The target is a helix-turn-helix domain-containing protein from Nostocales, possibly represented here by a single domain. The site is a largely helical surface, with adjoining loops, toward the C-terminal end of the sequence. The binder is a 116-residue nanobody (VHH).

Target sequence: MKLNSLGYSARPTLDNYSCQEIAQVLQLNFSTVTRWVKRGWLKATRRSARHYQIRRWHLKQFFENPPQSIKKRIAALDTEAINYLLGRKA

Starting nanobody: QVQLVESGGGLVRTGGSLRLSCAASGSIFFDLFLKWYRQAPGLQREWIATIWADGDIAYASSVEGRFTGSRENEETVYLYLNNLEPEDTAVYYCEVFSYDGSETYWGQGTQVTVSS

All structures and binding outcomes are computational predictions, and none has been measured. Residues are numbered sequentially along each chain, not by an antibody scheme. Each candidate adds substitutions to the incumbent, the best nanobody so far.

## Candidate 1

The binder bearing T104→V is predicted to hold the target better than the starting design. In CDR3, threonine only grazes target T79, E80 and N83, whereas valine packs against them. Exchanging a hydroxyl for a methyl probably lets a similarly shaped side chain settle in without burying a polar group. V104 is carried forward.

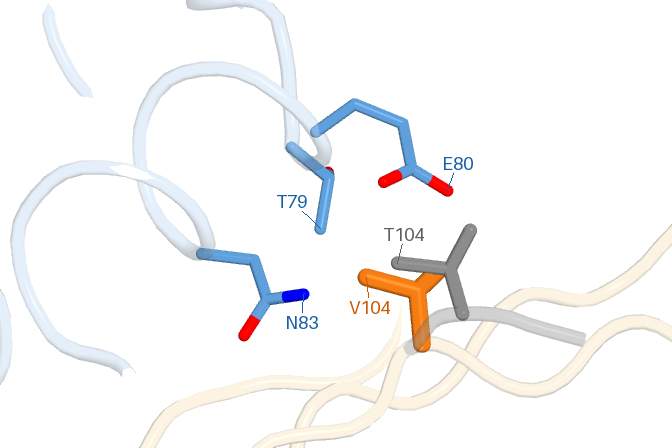
T104→V beside target T79, E80 and N83, with the old side chain gray, the new one orange and target residues blue. Here and below, any dashes link polar atoms that lie close in one sampled model; some don't hold up in repeat predictions, and the text doesn't count them.

## Candidate 2

For W52→L with S102→I, computed binding is much weaker. In the incumbent, CDR2 W52 hydrogen-bonds to the target F63 backbone and lies against target E64, P66, K71 and A75, while CDR3 S102 meets target G87 and K89. The candidate has no reliable pose, and this result alone cannot separate the substitutions.

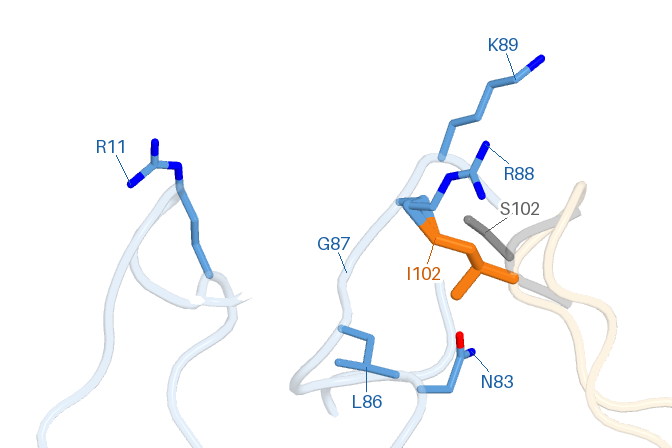
S102→I near target N83, G87 and K89.

## Candidate 3

The predicted consequence of D56→I is greatly weakened binding. CDR2 D56 rests against target K71 and forms a salt bridge with it. The variant cannot be placed with confidence, but isoleucine has no charge to offer the lysine, a plausible cause.

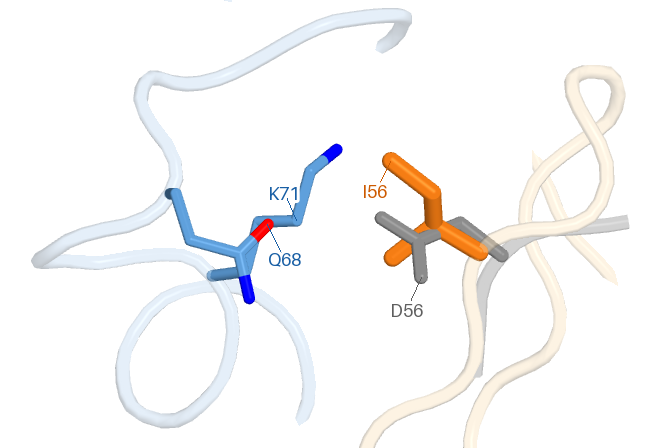
D56→I beside target Q68 and K71.

## Candidate 4

Following W52→L and G101→I, the modelled complex is about equally stable. Leucine keeps the packing against target P66, K71 and A75 but gives up target E64 and the hydrogen bond to target F63. In CDR3, G101 skims target K89, and I101 has no lasting partner.

Elsewhere, binder D54 gains a salt bridge to target K71, and binder L32 and A53 reach target F63 and E64, respectively. These gains may offset the losses, which include binder F33's contact with target T79 and binder W47's hydrogen bond to target A75. Tolerance of leucine here casts suspicion on S102→I in candidate 2, without isolating it. The incumbent stays.

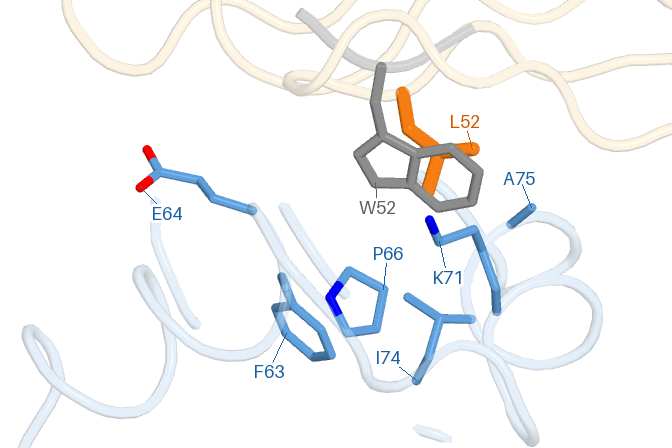
W52→L among target F63, P66, K71 and A75.

## Candidate 5

Carrying F33→V and V104→A, the binder is severely impaired in predicted binding. CDR1 F33 ordinarily covers target T79 and I82, and binder V104 adjoins target T79, E80 and N83. Shrinking both probably leaves this patch underfilled, although no dependable pose is available to show it.

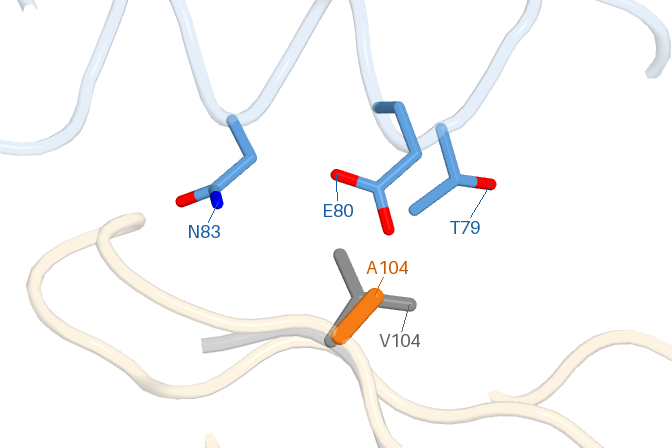
V104→A, overlaid on the earlier pose, with target T79, E80 and N83.

## Candidate 6

Relative to the incumbent, D56→R is predicted to strongly disfavor complex formation. Arginine puts a positive charge where aspartate pairs with target K71, and no trustworthy pose emerges. Repulsion may contribute, but since neutral isoleucine also fares badly, loss of the salt bridge is the simpler inference.

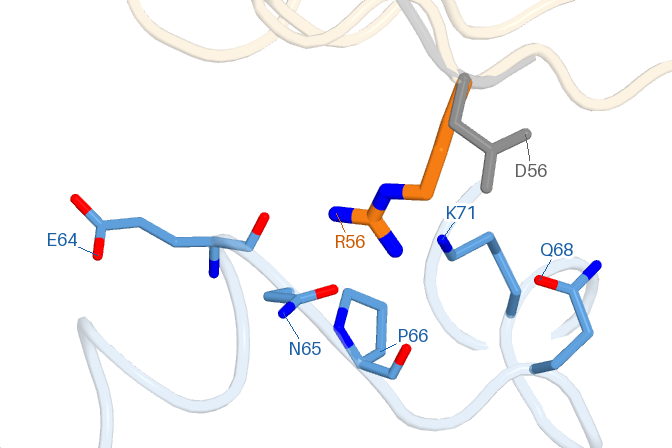
D56→R, overlaid on the earlier pose, near target P66, Q68 and K71.

## Candidate 7

The binder bearing L32→R and Y59→K is expected to hold the target far less well than the incumbent. CDR1 L32 normally touches target E64, and the backbone of CDR2 Y59 hydrogen-bonds to target K72. The new geometry is uncertain. Added positive charge may suit this lysine-rich surface poorly, but neither substitution is tested alone.

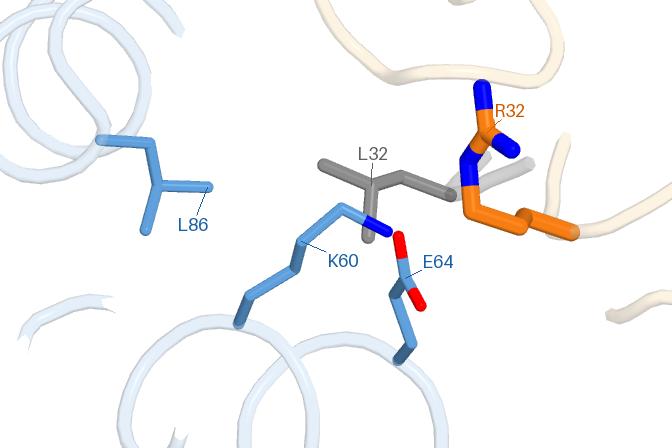
L32→R near target K60, E64 and L86.

## Candidate 8

For Y99→R, computed binding is much weaker. The CDR3 tyrosine lies against target K60 and L86, where its ring can cover aliphatic carbon. Arginine removes that ring and would bring like charge toward the lysine, a tentative explanation given the lack of a reliable pose.

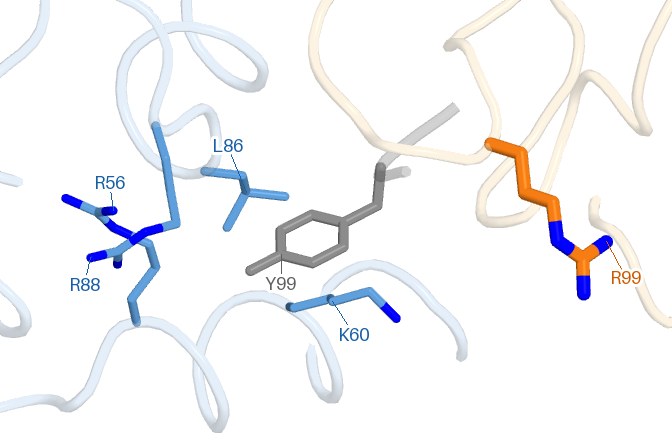
Y99→R, overlaid on the earlier pose, among target R56, K60, L86 and R88.

## Candidate 9

The predicted consequence of F97→L with D100→L is greatly strengthened binding. In CDR3, L97 retains phenylalanine's contacts with target T79 and N83 and exchanges target L86 for I82. Neither residue at binder position 100 steadily touches the target, and binder S102 loses its packing against target K89. Branched L97 may fit the helix better, or L100 may alter the loop, but their shares are unknown. Both enter the new incumbent.

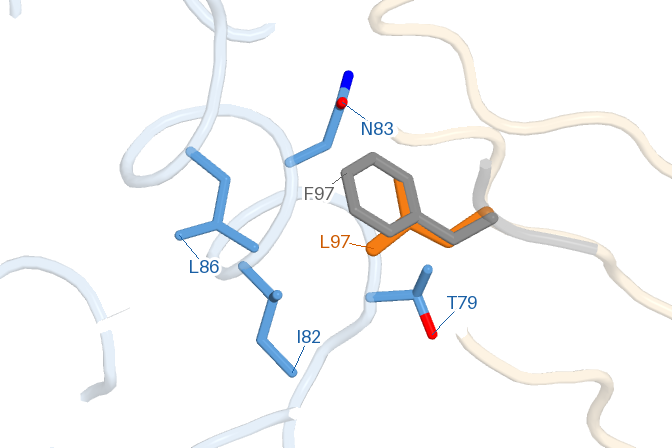
F97→L against target T79, I82, N83 and L86.

## Candidate 10

Following F30→G, the modelled complex is less stable. Neither residue at this CDR1 position has a persistent target partner, so contacts do not explain the result. Glycine might loosen the loop that presents binder L32 and F33.

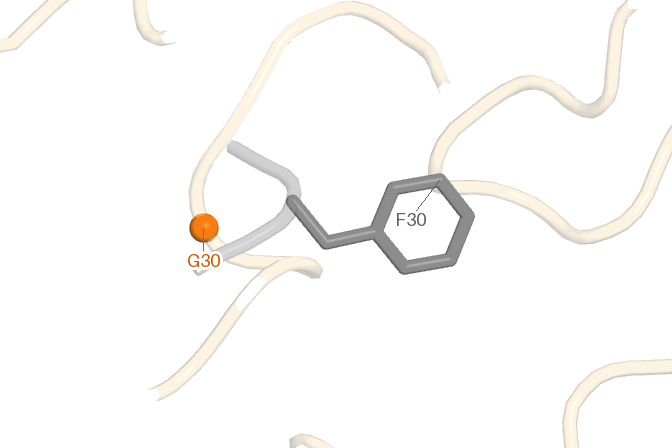
F30→G, with the old binder overlaid on the new pose and no target residue close enough to draw.

## Candidate 11

Carrying E95→I, the binder is impaired in predicted binding. CDR3 E95 both packs against and hydrogen-bonds to target T79, which isoleucine scarcely reaches. This position appears to need glutamate's length and its ability to accept a hydrogen bond.

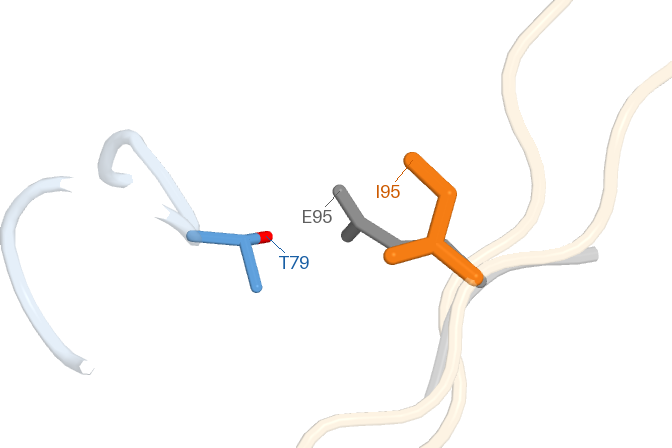
E95→I beside target T79.

## Candidate 12

Relative to the incumbent, W52→R is predicted to strongly disfavor complex formation. No dependable pose results. Tryptophan and leucine both cover target P66, K71 and A75, and leucine manages without the hydrogen bond to target F63. The likelier problem is therefore a positive charge on a largely nonpolar patch beside a lysine.

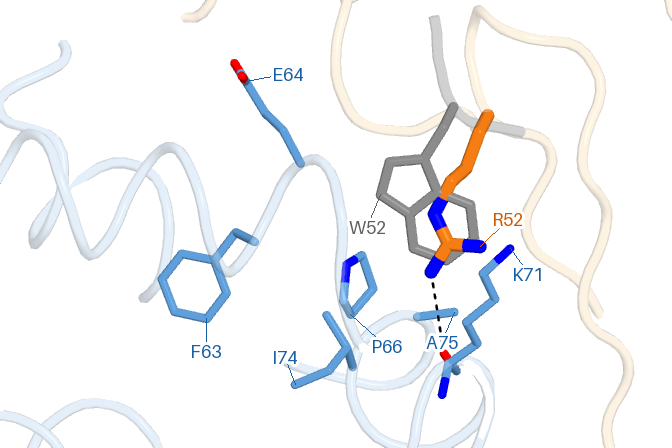
W52→R among target F63, P66, K71 and A75.

## Candidate 13

The binder bearing F33→L and S102→R is expected to hold the target far less well than the incumbent. Binder L33 loses phenylalanine's contact with target I82. Binder R102 keeps serine's backbone hydrogen bond to target N83 and adds packing against target G87 and R88. Loss of the F33 ring would also fit candidate 5, but both candidates contain a second substitution that could be responsible.

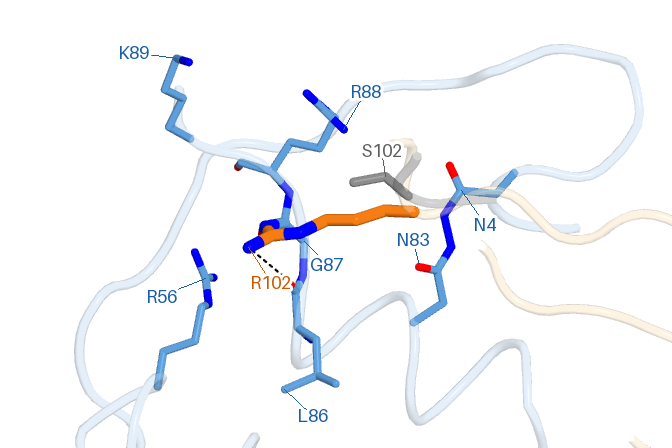
S102→R near target N83, G87 and R88.

## Candidate 14

For Y59→W with Y99→H, computed binding is weaker. Binder W59 makes a backbone hydrogen bond to target K72, which Y59 only brushes in this incumbent. Binder H99 loses target L86 and hardly meets target K60. The smaller ring at 99 is a plausible cause, though not an isolated one.

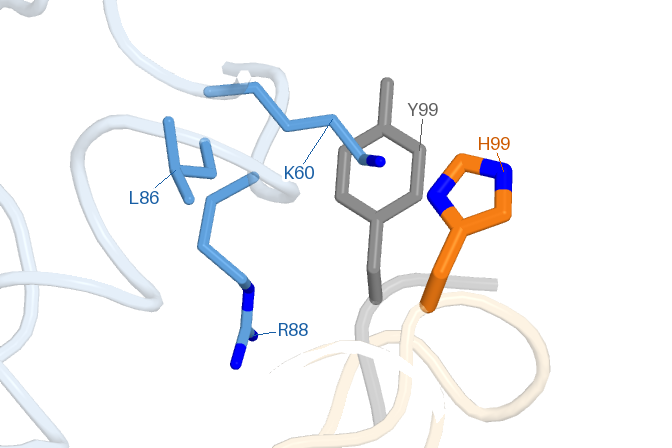
Y99→H beside target K60, L86 and R88.

## Candidate 15

The predicted consequence of Y99→Q is weakened binding. Glutamine sustains none of tyrosine's packing against target K60 and L86, and binder L97 also loses target I82. Together with the arginine and histidine variants, this suggests that a large aromatic ring suits the position.

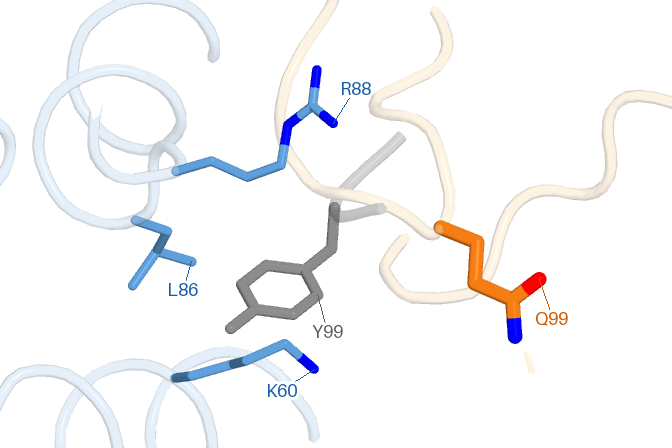
Y99→Q beside target K60, L86 and R88.

## Candidate 16

Following G101→R, the modelled complex is more stable. Neither glycine nor arginine steadily contacts the target, leaving the gain unexplained by the interface. An effect on CDR3 conformation is conceivable, although isoleucine here, paired with W52→L, brings no net gain. R101 is carried forward.

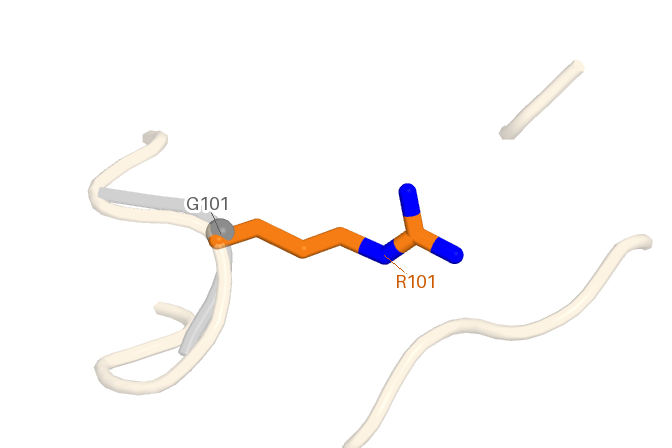
G101→R, with no target residue close enough to draw.

## Candidate 17

Carrying K35→G, the binder is severely impaired in predicted binding. CDR1 K35 hydrogen-bonds to target T79 and to the backbone of target A75 and L77. Its ammonium group suits the carbonyls exposed where a helix ends. Glycine presumably removes this anchor, and the variant cannot be reliably positioned.

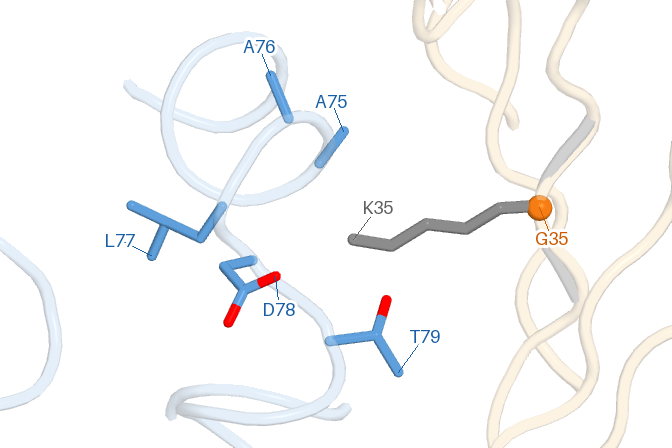
K35→G, overlaid on the earlier pose, with target A75, L77 and T79.

## Final design and the target's preferences

The best design combines T104→V, F97→L, D100→L and G101→R. It has a confidently modelled interface and is predicted to bind far better than the start.

Final nanobody: QVQLVESGGGLVRTGGSLRLSCAASGSIFFDLFLKWYRQAPGLQREWIATIWADGDIAYASSVEGRFTGSRENEETVYLYLNNLEPEDTAVYYCEVLSYLRSEVYWGQGTQVTVSS

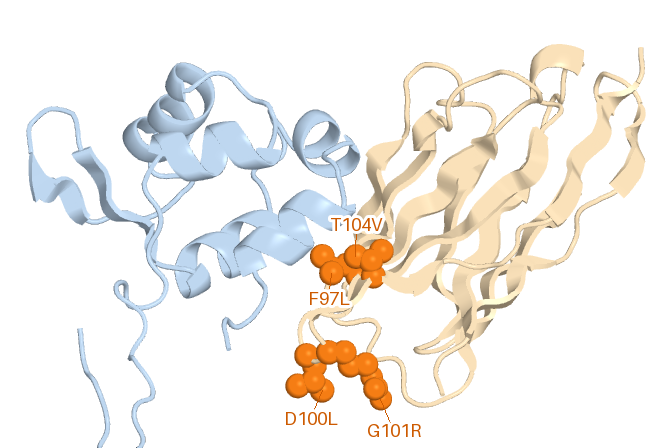
The final complex, with the target pale blue, the binder pale orange and side chains differing from the start as orange spheres.

The predictions favor keeping the binder's polar anchors: K35 donating hydrogen bonds around target A75, L77 and T79, acidic D56 opposite target K71, and E95 reaching target T79. Binder W47 and T50 at target A75, and binder S61 and E64 at target K72, also form part of the interface but are not varied.

For packing, they favor tryptophan, or possibly leucine, at binder position 52 and tyrosine at 99. Along the target helix from T79 to N83, they favor binder V104 and, on evidence from paired substitutions only, F33 and L97, the latter accompanied by L100.

They disfavor arginine at binder positions 52, 56 and 99, all facing target lysines, although it helps at 101, which has no steady target contact. They also argue against nonpolar replacements for the acidic anchors, glycine at 30 or 35 and, less certainly, bulky replacements for binder S102.